Mutational analysis of a nanobody designed against Zymomonas mobilis gluconolactonase

The target is gluconolactonase (gnl) from Zymomonas mobilis subsp. mobilis, an enzyme that hydrolyses gluconolactone to gluconate. The site consists mostly of loops and presents a mixture of acidic, basic and aromatic side chains. All structures here are computed, and every statement about binding rests on a predicted score for the interface, not on a measurement.

Target sequence: NGSTIGKITKFSPRLDAILDVSTPIEVIASDIQWSEGPVWVKNGNFLLFSDPPANIMRKWTPDAGVSIFLKPSGHAEPIPAGQFREPGSNGMKVGPDGKIWVADSGTRAIMKVDPVTRQRSVVVDNYKGKRFNSPNDLFFSKSGAVYFTDPPYGLTNLDESDIKEMNYNGVFRLSPDGRLDLIEAGLSRPNGLALSPDETKLYVSNSDRASPNIWVYSLDSNGLPTSRTLLRNFRKEYFDQGLAGLPDGMNIDKQGNLFASAPGGIYIFAPDGECLGLISGNPGQPLSNCCFGEKGQTLFISASHNVVRVRTKTFG

Starting nanobody (VHH) sequence: QVQLQESGGGLVQPGSSLRLSCAASGFTFSNYWMHWVRQAPGKGPEWVSVISYSGGNKYYATSVKGRFSISRDNPSKTLYLQMNSLRPEDSAVYYCARETGYDRYESGSYYFDYRGQGTQVTVSS

This is the structural model for those sequences.
């Protein structure tokens, strides 16, 4: 403890209900090749996060610090030469079954992991007979449906990968009864996603510097998109200001405030779309994803070689 | 002024070992993740290995994993690469490099703000 990074910038007095700008951004883990996909496991009180290029899933507790939870976290070794940029796991959530559900970029599947035995099993690995690209992130509805994104980031050469089977990068919904729907095929780089607490909105980030957007989809009663609107374009932040990152992971608090990675850090948006504040790393340090943990008032953030935490006034 | 100076290259036969060194000066060496990158004639740079600033974590390109070992000695500000079971395809100029960033969204390449002049490794029968 004692090390901090970055700063918090207030854009609106409405941020005062969410967090104090003087709150430290505390470093809790260092020496990570690249941190991603944090998830808080309430039953046992620990954080898991992915290190996708290292092919390791790591565990953190305040008492023991960082340890290896799974190695490999994704693709079985040996890794086929020249096929994967990131053979490991990425986004993770605790599912309704109490298991850790994983957007597993290297295995090219949604996987689940028993948190006690650490055994891995496949949930879904294809759509209409074609393998997924390299799933990146996921988010559960209250009914147990899971939305997930399938960009090519795990694959060498991205869209030009020799092993890519789909000619799109999809956003999918898997219902609790096993029905799999392709709900969006037109995004170049779908990445993070989250549902509003009333589940009328699905937020999806697009990590493409040519179209660095966070989109909002209106959902029907079956959880399927009916329209979309732009929450925010980040071209100015990326190109003009040179800020690190692209739209990436996200999470949401109980009041519907969206915590979303984009160039410059984690942006906080109110349910009406007003941007309230920004949590930034050090210059040049992207903040790629986040999750709420502990008693719901700690925001854990994947910050490149680090994992950090910020105390909030809101509950995740 | 930041300086990185590589040494230890040479002409060797396949199956041989070499140990490369990189002497660093002009910055707080222990604050940086350090990398080895190589470049063969007519090819683009190829990332080889990285070591965390404490030396506790080490990662390798799949082409060298199991054969190469990266290490560092922070008190002497020196980075090392132990290369075993060398193959003709390992022939390249080897550079040590100080990391400033990583382009995970596009190139998947690390950004480096400094690298040395390099040391030539040639593996031929």
């Amino acid at each position: 403890n004692g090390s901090t990074i970055g700063k918090i910038t207030k854009f609106s007095p409405r941020l005062d209900a969410i967090l104090d700008v003087s709150t430290p951004i505390e470093v809790i883990a260092s020496d990570i090749q690249w941190s991603e996909g944090p998830v808080w496991v309430k039953n046992g009180n620990f954080l898991l996060f992915s290190d996708p290029p290292a092919n390791i899933m790591r565990k953190w507790t305040p008492d023991a610090g960082v340890s290896i939870f799974l190695k490999p976290s994704g693709h079985a070794e040996p890794i086929p030469a020249g096929q994967f940029r990131e053979p490991g796991s990425n986004g993770m959530k605790v599912g309704p079954d109490g298991k850790i559900w994983v957007a597993d970029s290297g295995t090219r599947a949604i996987m689940k992991v028993d948190p006690v035995t650490r055994q891995r099993s496949v949930v879904v690995d294809n759509y209409k007979g074609k393998r997924f690209n390299s799933p990146n992130d996921l988010f559960f509805s209250k009914s147990g449906a899971v939305y997930f994104t399938d960009p090519p980031y795990g694959l060498t050469n991205l869209d030009e990968s020799d092993i890519k089977e789909m000619n799109y990068n999809g956003v999918f919904r898997l219902s609790p009864d096993g029905r799999l729907d392709l709900i969006e095929a037109g995004l170049s780089r779908p990445n993070g996603l989250a549902l509003s607490p009333d589940e009328t909105k699905l937020y999806v980030s697009n990590s493409d510097r040519a179209s660095p957007n966070i989109w909002v989809y209106s959902l029907d009663s079956n959880g399927l998109p009916t329209s979309r609107t732009l929450l925010r374009n980040f071209r100015k932040e990326y190109f003009d200001q040179g800020l690190a990152g692209l739209p990436d992971g996200m999470n949401i608090d109980k009041q519907g405030n969206l915590f979303a990675s984009a160039p410059g850090g984690i942006y906080i948006f109110a349910p009406d779309g007003e941007c309230l504040g920004l949590i930034s790393g050090n210059p040049g340090q992207p903040l790629s994803n986040c999750c709420f943990g502990e008693k719901g008032q700690t925001l854990f953030i994947s910050a490149s070689h680090n994992v950090v935490r910020v105390r909030t006034k809101t509950f995740g | 002024q930041v300086q990185l100076q590589e040494s230890g290259g040479g002409l060797v036969q396949p199956g041989s070992s070499l140990r490369l060194s990189c002497a660093a000066s002009g910055f707080t060496f222990s604050n940086y993740w350090m990398h080895w990158v190589r470049q063969a004639p007519g090819k683009g740079p190829e990332w080889v290995s990285v070591i965390s600033y404490s030396g506790g974590n080490k990662y390798y390109a799949t082409s060298v994993k199991g054969r190469f070992s990266i290490s560092r000695d922070n008190p002497s500000k020196t980075l090392y690469l132990q290369m075993n079971s060398l193959r003709p395809e390992d022939s390249a100029v080897y550079y040590c490099a100080r990391e400033t960033g990583y382009d995970r969204y596009e190139s998947g390449s690390y950004y480096f703000d400094y690298r040395g002049q390099g040391t030539q490794v040639t593996v031929s029968s």

Residues are numbered sequentially along each chain, not by an antibody scheme. All mutations are in the binder, and each design is made from and compared with the parent, the best design so far.

In the starting model, binder W33 in CDR1 lies against target D31, I32, Q33 and H305, while CDR2 hydrogen-bonds to target D31 and R58. In CDR3, binder Y102 and R104 rest on target W34, R104 forms salt bridges with target E36 and E86, and binder Y105 hydrogen-bonds to target D248.

Design 1. S52Y, Y102K, R104G and S107Q give a predicted loss, and the starting design remains the parent. The mutant cannot be placed reliably, so only the old contacts offer an explanation. R104G deletes the charge that pairs with target E36 and E86, Y102K takes an aromatic ring off target W34, and S52Y puts a bulky ring where a small side chain hydrogen-bonds to target D31. Binder S107 only grazes target R85, which makes the other three mutations likelier causes, though none is isolated.

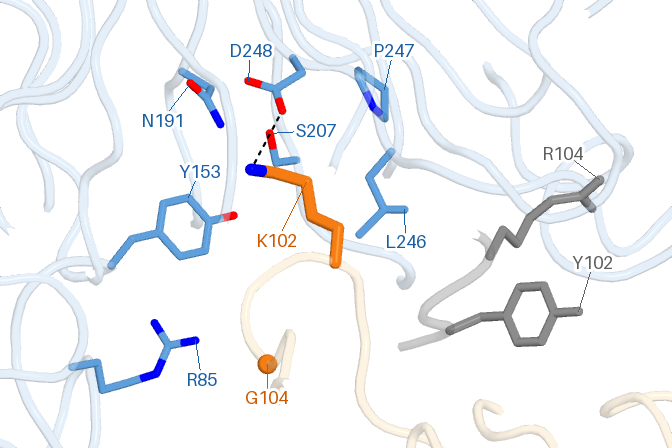
Y102K and R104G near target R85, Y153 and D248, with the old binder overlaid on the new pose (old side chains gray, new ones orange, target residues blue). Here and below, any dashes link polar atoms that lie close in one sampled model; the description keeps to bonds found in a majority of the models.

Design 2. With Y59N, T100S, Y102W and S107K, computed binding goes up, and this design becomes the parent. In CDR2, Y59 lies against target Q33 and A54 and hydrogen-bonds to target R58, whereas the shorter N59 hydrogen-bonds to target Q33. The larger ring of binder W102 keeps target W34 and also reaches target P53. Neither S100 nor K107 of the binder makes a lasting contact, but CDR2 gains contacts with target S30 and D31. The credit cannot be divided among the mutations.

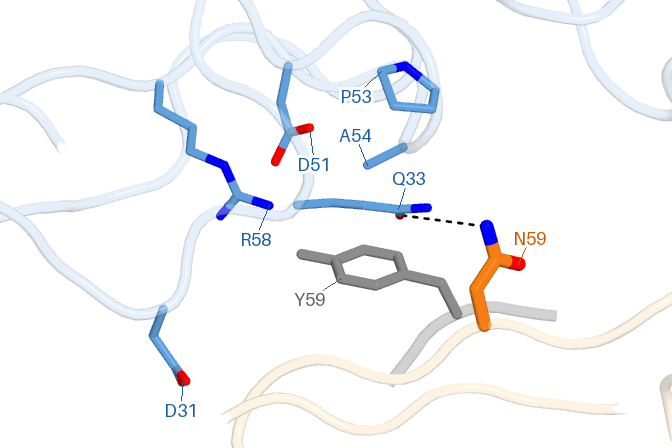
Y59N with target Q33, P53, A54 and R58.

Design 3. The combination of W33Y, E99N, R104I and Y105L is far inferior by the score and is discarded. No dependable pose emerges. In the parent, binder R104 pairs with target E36, E86 and D248, and binder Y105 hydrogen-bonds to target D248 while lying among target Y153, S207, G245 and L246. Aliphatic side chains can supply neither the charge nor the hydroxyl. Shrinking binder W33 and E99, which both contact target H305, may add to the loss.

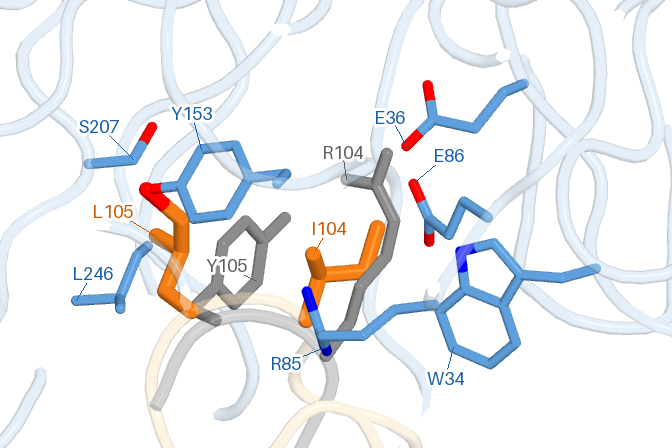
Y105L and R104I with target W34, E36, E86 and Y153.

Design 4. G56S, N57S, K58T, N59Y and S100T yield a slight predicted gain and are carried forward. Binder S56 adds a hydroxyl that hydrogen-bonds to target D31, while S57 gives up the asparagine's bonds to the target D31 backbone and target R58. The restored Y59 lies along target I32, Q33 and A54 and bonds to target R58 and the backbone of target D31 and Q33. Binder positions 58 and 100 make no stable contact. Some packing by binder W33 and Y53 is lost, so gains and losses may nearly cancel.

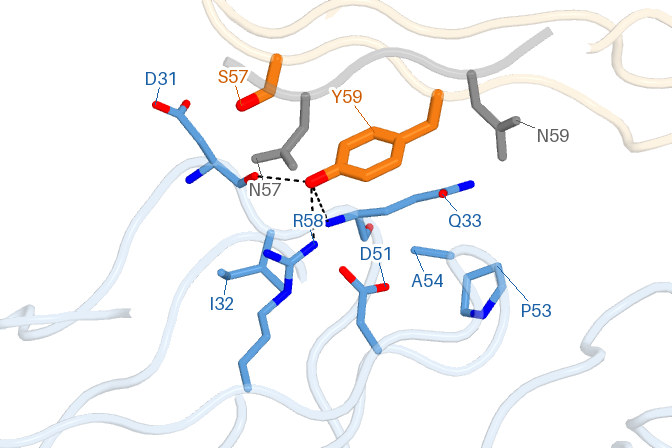
N59Y and N57S with target D31, I32, Q33 and R58.

Design 5. Y59N, T100S, W102Y, E106D and K107S together are superior by the score and define the next parent. Binder N59 rests on and hydrogen-bonds to target Q33, and now also bonds to the backbone of target P53. In CDR3, Y102 retains target W34 and D106 retains the salt bridge with target R209, while S107 gives up the lysine's bridge to target E160. Swaps in both directions at position 59 have now accompanied gains, so its effect may depend on its neighbours.

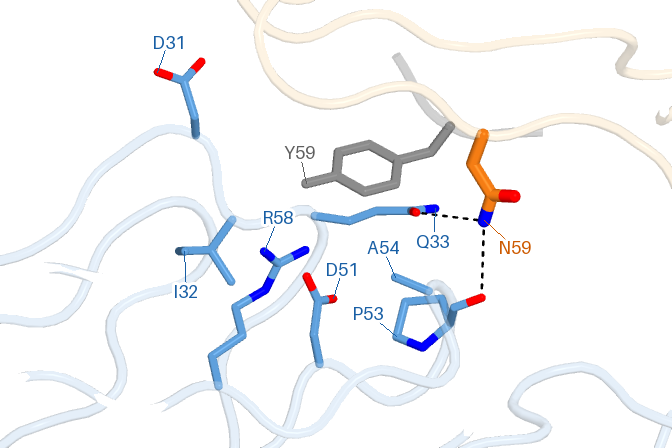
Y59N with target D31, Q33, P53 and R58.

Design 6. W33V with Y53W produces a large predicted loss, and the parent stands. The model finds no trustworthy placement for this binder. Valine probably cannot cover the surface that the tryptophan spans, from target D31, I32 and Q33 across to target H305. Binder Y53 only brushes target S30 and D31, although a larger ring there could also interfere.

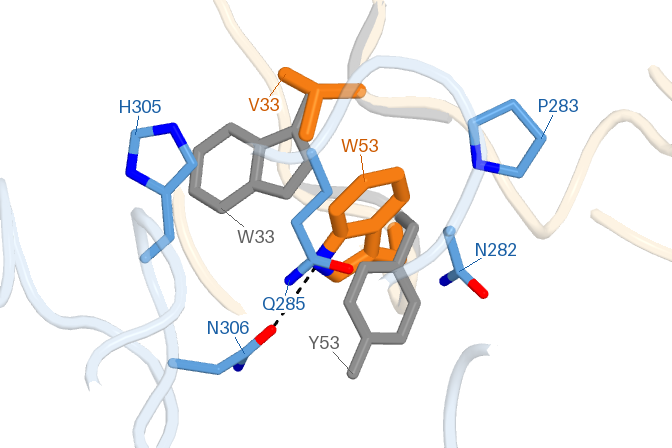
Y53W and W33V near target N282, Q285 and H305, with the old binder overlaid on the new pose.

Design 7. The single mutation S52K is predicted to be very harmful and is not kept. In the parent, this CDR2 serine sits against target D31 and hydrogen-bonds to it, whereas the lysine variant has no reliable pose. A positive charge might seem suited to an aspartate, but the likely obstacle is size: a space that fits a serine may have no room for a long side chain. The loss in design 1, which includes S52Y, is consistent with this reading.

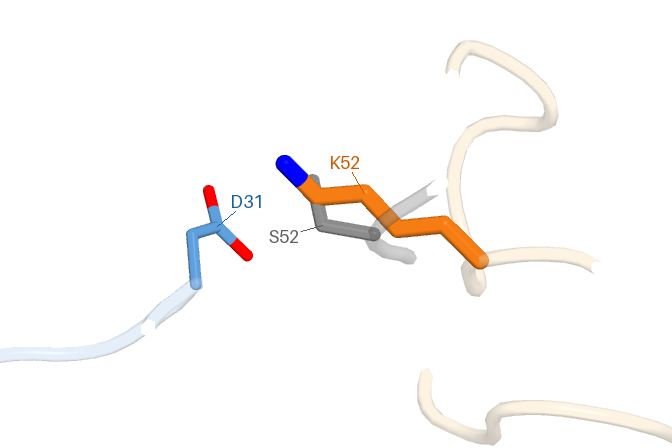
S52K with target D31.

Design 8. T62Y and D106E leave computed binding essentially unchanged, so the parent is retained. In the framework, T62 skims target I79 and A81, and Y62 settles against target I79. Binder E106 keeps the salt bridge with target R209 but approaches the like charge of target D208, and binder D103 loses its own bridge to that arginine. These effects may be small or may offset one another.

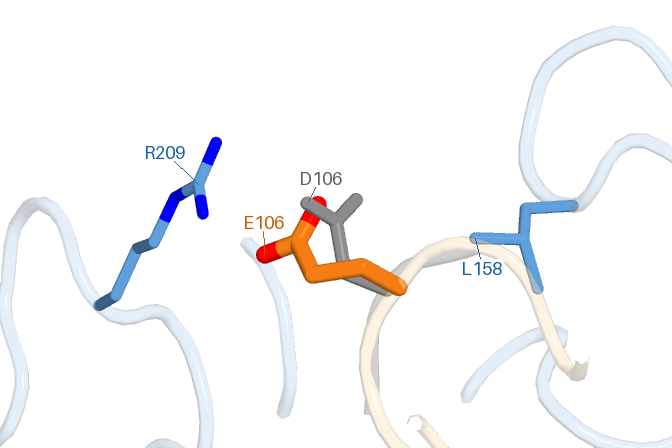
D106E with target L158 and R209.

Design 9. V50I and D106E bring a predicted gain, and both pass into the parent. Binder E106 behaves as in design 8. In CDR2, V50 scarcely reaches target Q33, whereas isoleucine, larger by one carbon, packs against it. Because D106E brings no gain alongside T62Y, better filling at position 50 is the more plausible cause.

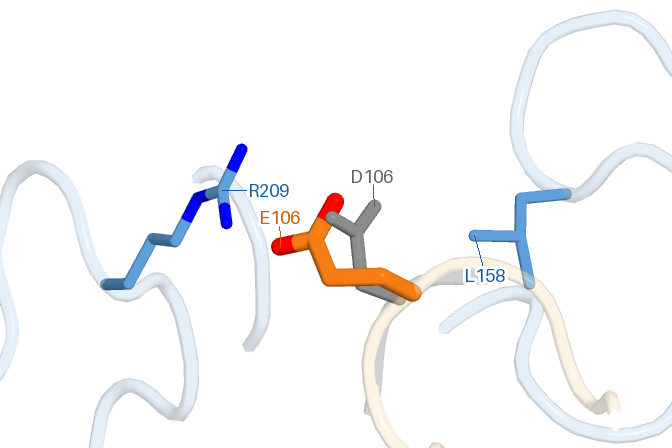
D106E beside target L158 and R209.

Design 10. With N31S, Y102R and Y111T, computed binding goes down sharply, and the mutations are dropped. Binder Y102 lies on target W34, but R102 instead contacts target Y238 and G245, which suggests a shifted pose. Binder Y53 and S54 also lose their hydrogen bonds to target D31, although binder S56 gains one. Binder positions 31 and 111 have no persistent target contact before or after. Loss of the aromatic ring at 102 is therefore the simplest explanation, though Y111T could alter the shape of CDR3.

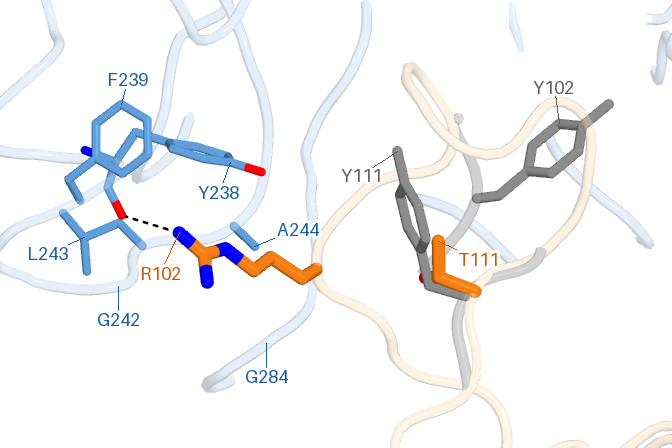
Y102R and Y111T near target Y238, F239 and L243, with the old binder overlaid on the new pose.

Design 11. The pair I50V and S57D is far inferior by the score and is set aside. Valine gives up the packing against target Q33. Binder S57 hydrogen-bonds to the backbone of target D31, whereas D57 forms a salt bridge with target R58 but sits close to the negative charge of target D51. The links from binder N59 to target P53 and from binder K65 to target E77 also disappear. The new salt bridge apparently cannot compensate for the repulsion and lost contacts.

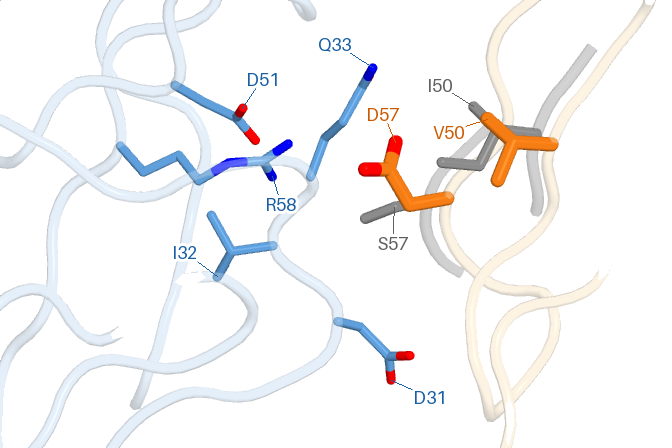
S57D and I50V with target D31, Q33, D51 and R58.

Design 12. Y53R, S54T and S57T are predicted to be slightly helpful, and the design becomes the parent. Binder R53 preserves a hydrogen bond to target D31 through its own backbone, which may explain why so different a side chain is tolerated. T54 keeps a hydrogen bond to the same aspartate and trades a backbone bond for packing, while T57 still bonds to the aspartate's backbone. Binder S56 also regains a bond to it. Threonine retains serine's hydroxyl and adds a methyl group, which may make the fit a little closer.

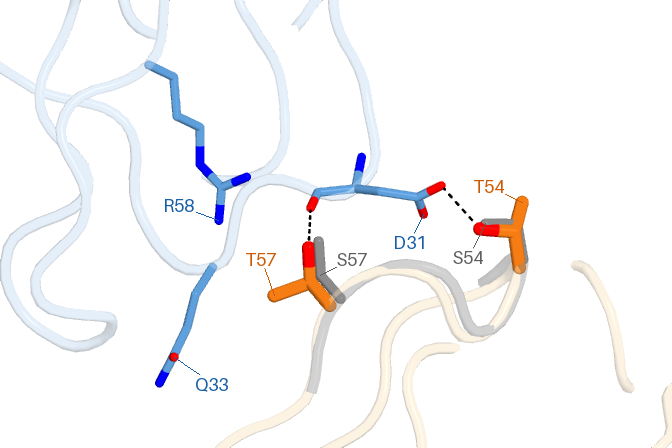
S57T and S54T with target D31, Q33 and R58.

Design 13. T54S and G101A result in a slight predicted loss and are not retained. Binder S54 recovers its backbone bond to target D31 but lacks the threonine's packing, and binder S56 loses its bond to that residue. In CDR3, A101 makes no lasting contact, although R104 gains packing on target E86 and E106 a salt bridge with target R209. The result fits a mild preference for threonine at 54, but the mixed contacts do not settle the cause.

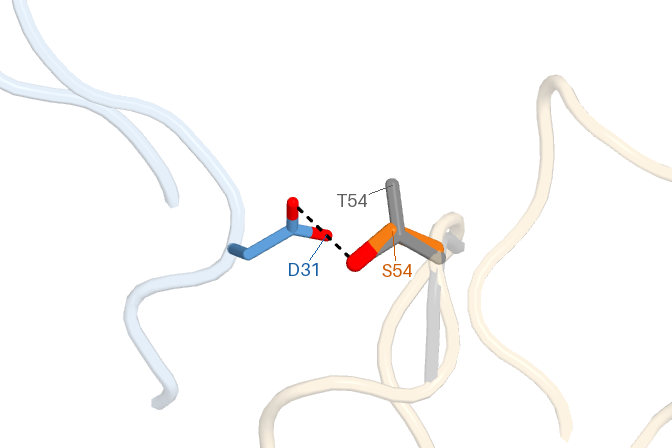
T54S with target D31.

Design 14. W33N, T54R and T57Y lead to a large predicted loss, leaving the parent in place. The modelled pose is too uncertain to interpret. Asparagine lacks the broad ring that covers target D31, I32, Q33 and H305, and arginine and tyrosine probably crowd target D31 where the threonines hydrogen-bond to it. Any of these changes could contribute.

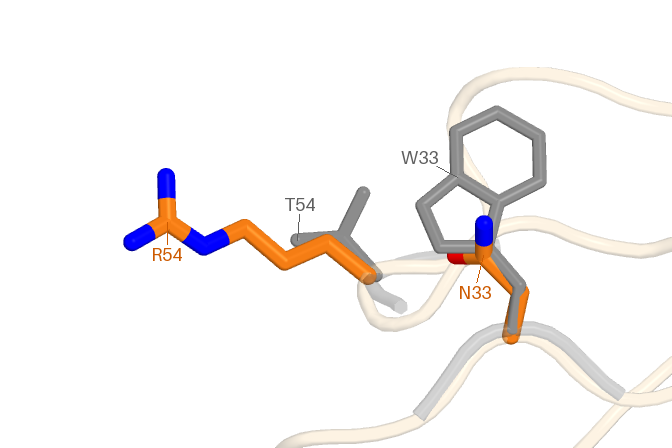
W33N and T54R, with the old binder overlaid on the new pose and no target residue near enough to be drawn.

Design 12 is the best overall. It is far superior to the starting design by the score, and its interface is predicted with confidence. Its net mutations are V50I, Y53R, S54T, G56S, N57T, K58T, Y59N and T100S, all but the last in CDR2.

Final sequence: QVQLQESGGGLVQPGSSLRLSCAASGFTFSNYWMHWVRQAPGKGPEWVSIISRTGSTTNYATSVKGRFSISRDNPSKTLYLQMNSLRPEDSAVYYCARESGYDRYESGSYYFDYRGQGTQVTVSS

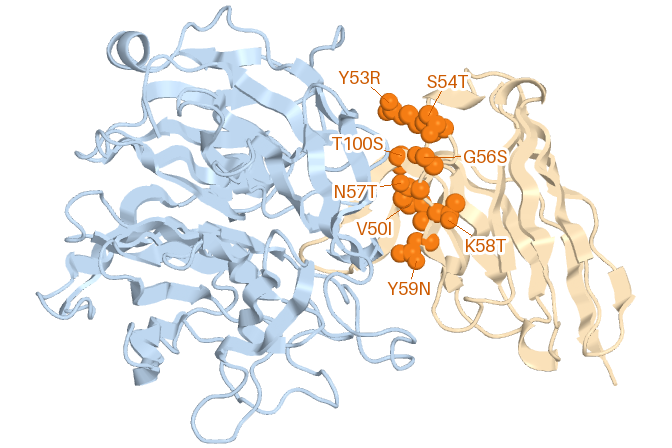
The final complex, with the target in pale blue, the binder in pale orange and side chains that differ from the start as orange spheres.

For this target, the predictions favor a CDR2 that surrounds target D31 with small hydroxyl side chains (binder S52, T54, S56 and T57) and meets target Q33 with the aliphatic I50 and the amide of N59. They favor tryptophan at binder position 33, spanning that target loop and target H305, and an aromatic ring at binder position 102 against target W34. Elsewhere in CDR3, the best model pairs the positive R104 with target E36, E86 and D248, and draws hydrogen bonds from Y105 to target D248, from E99 to target H305 and from Y110 to target Q33. The clearest change to avoid is a long side chain such as lysine at binder position 52. On the evidence of combined mutations, the predictions also disfavor smaller residues at binder position 33, bulky ones at 54 and 57, an acid at 57, a basic residue at 102 and removal of the charge at 104.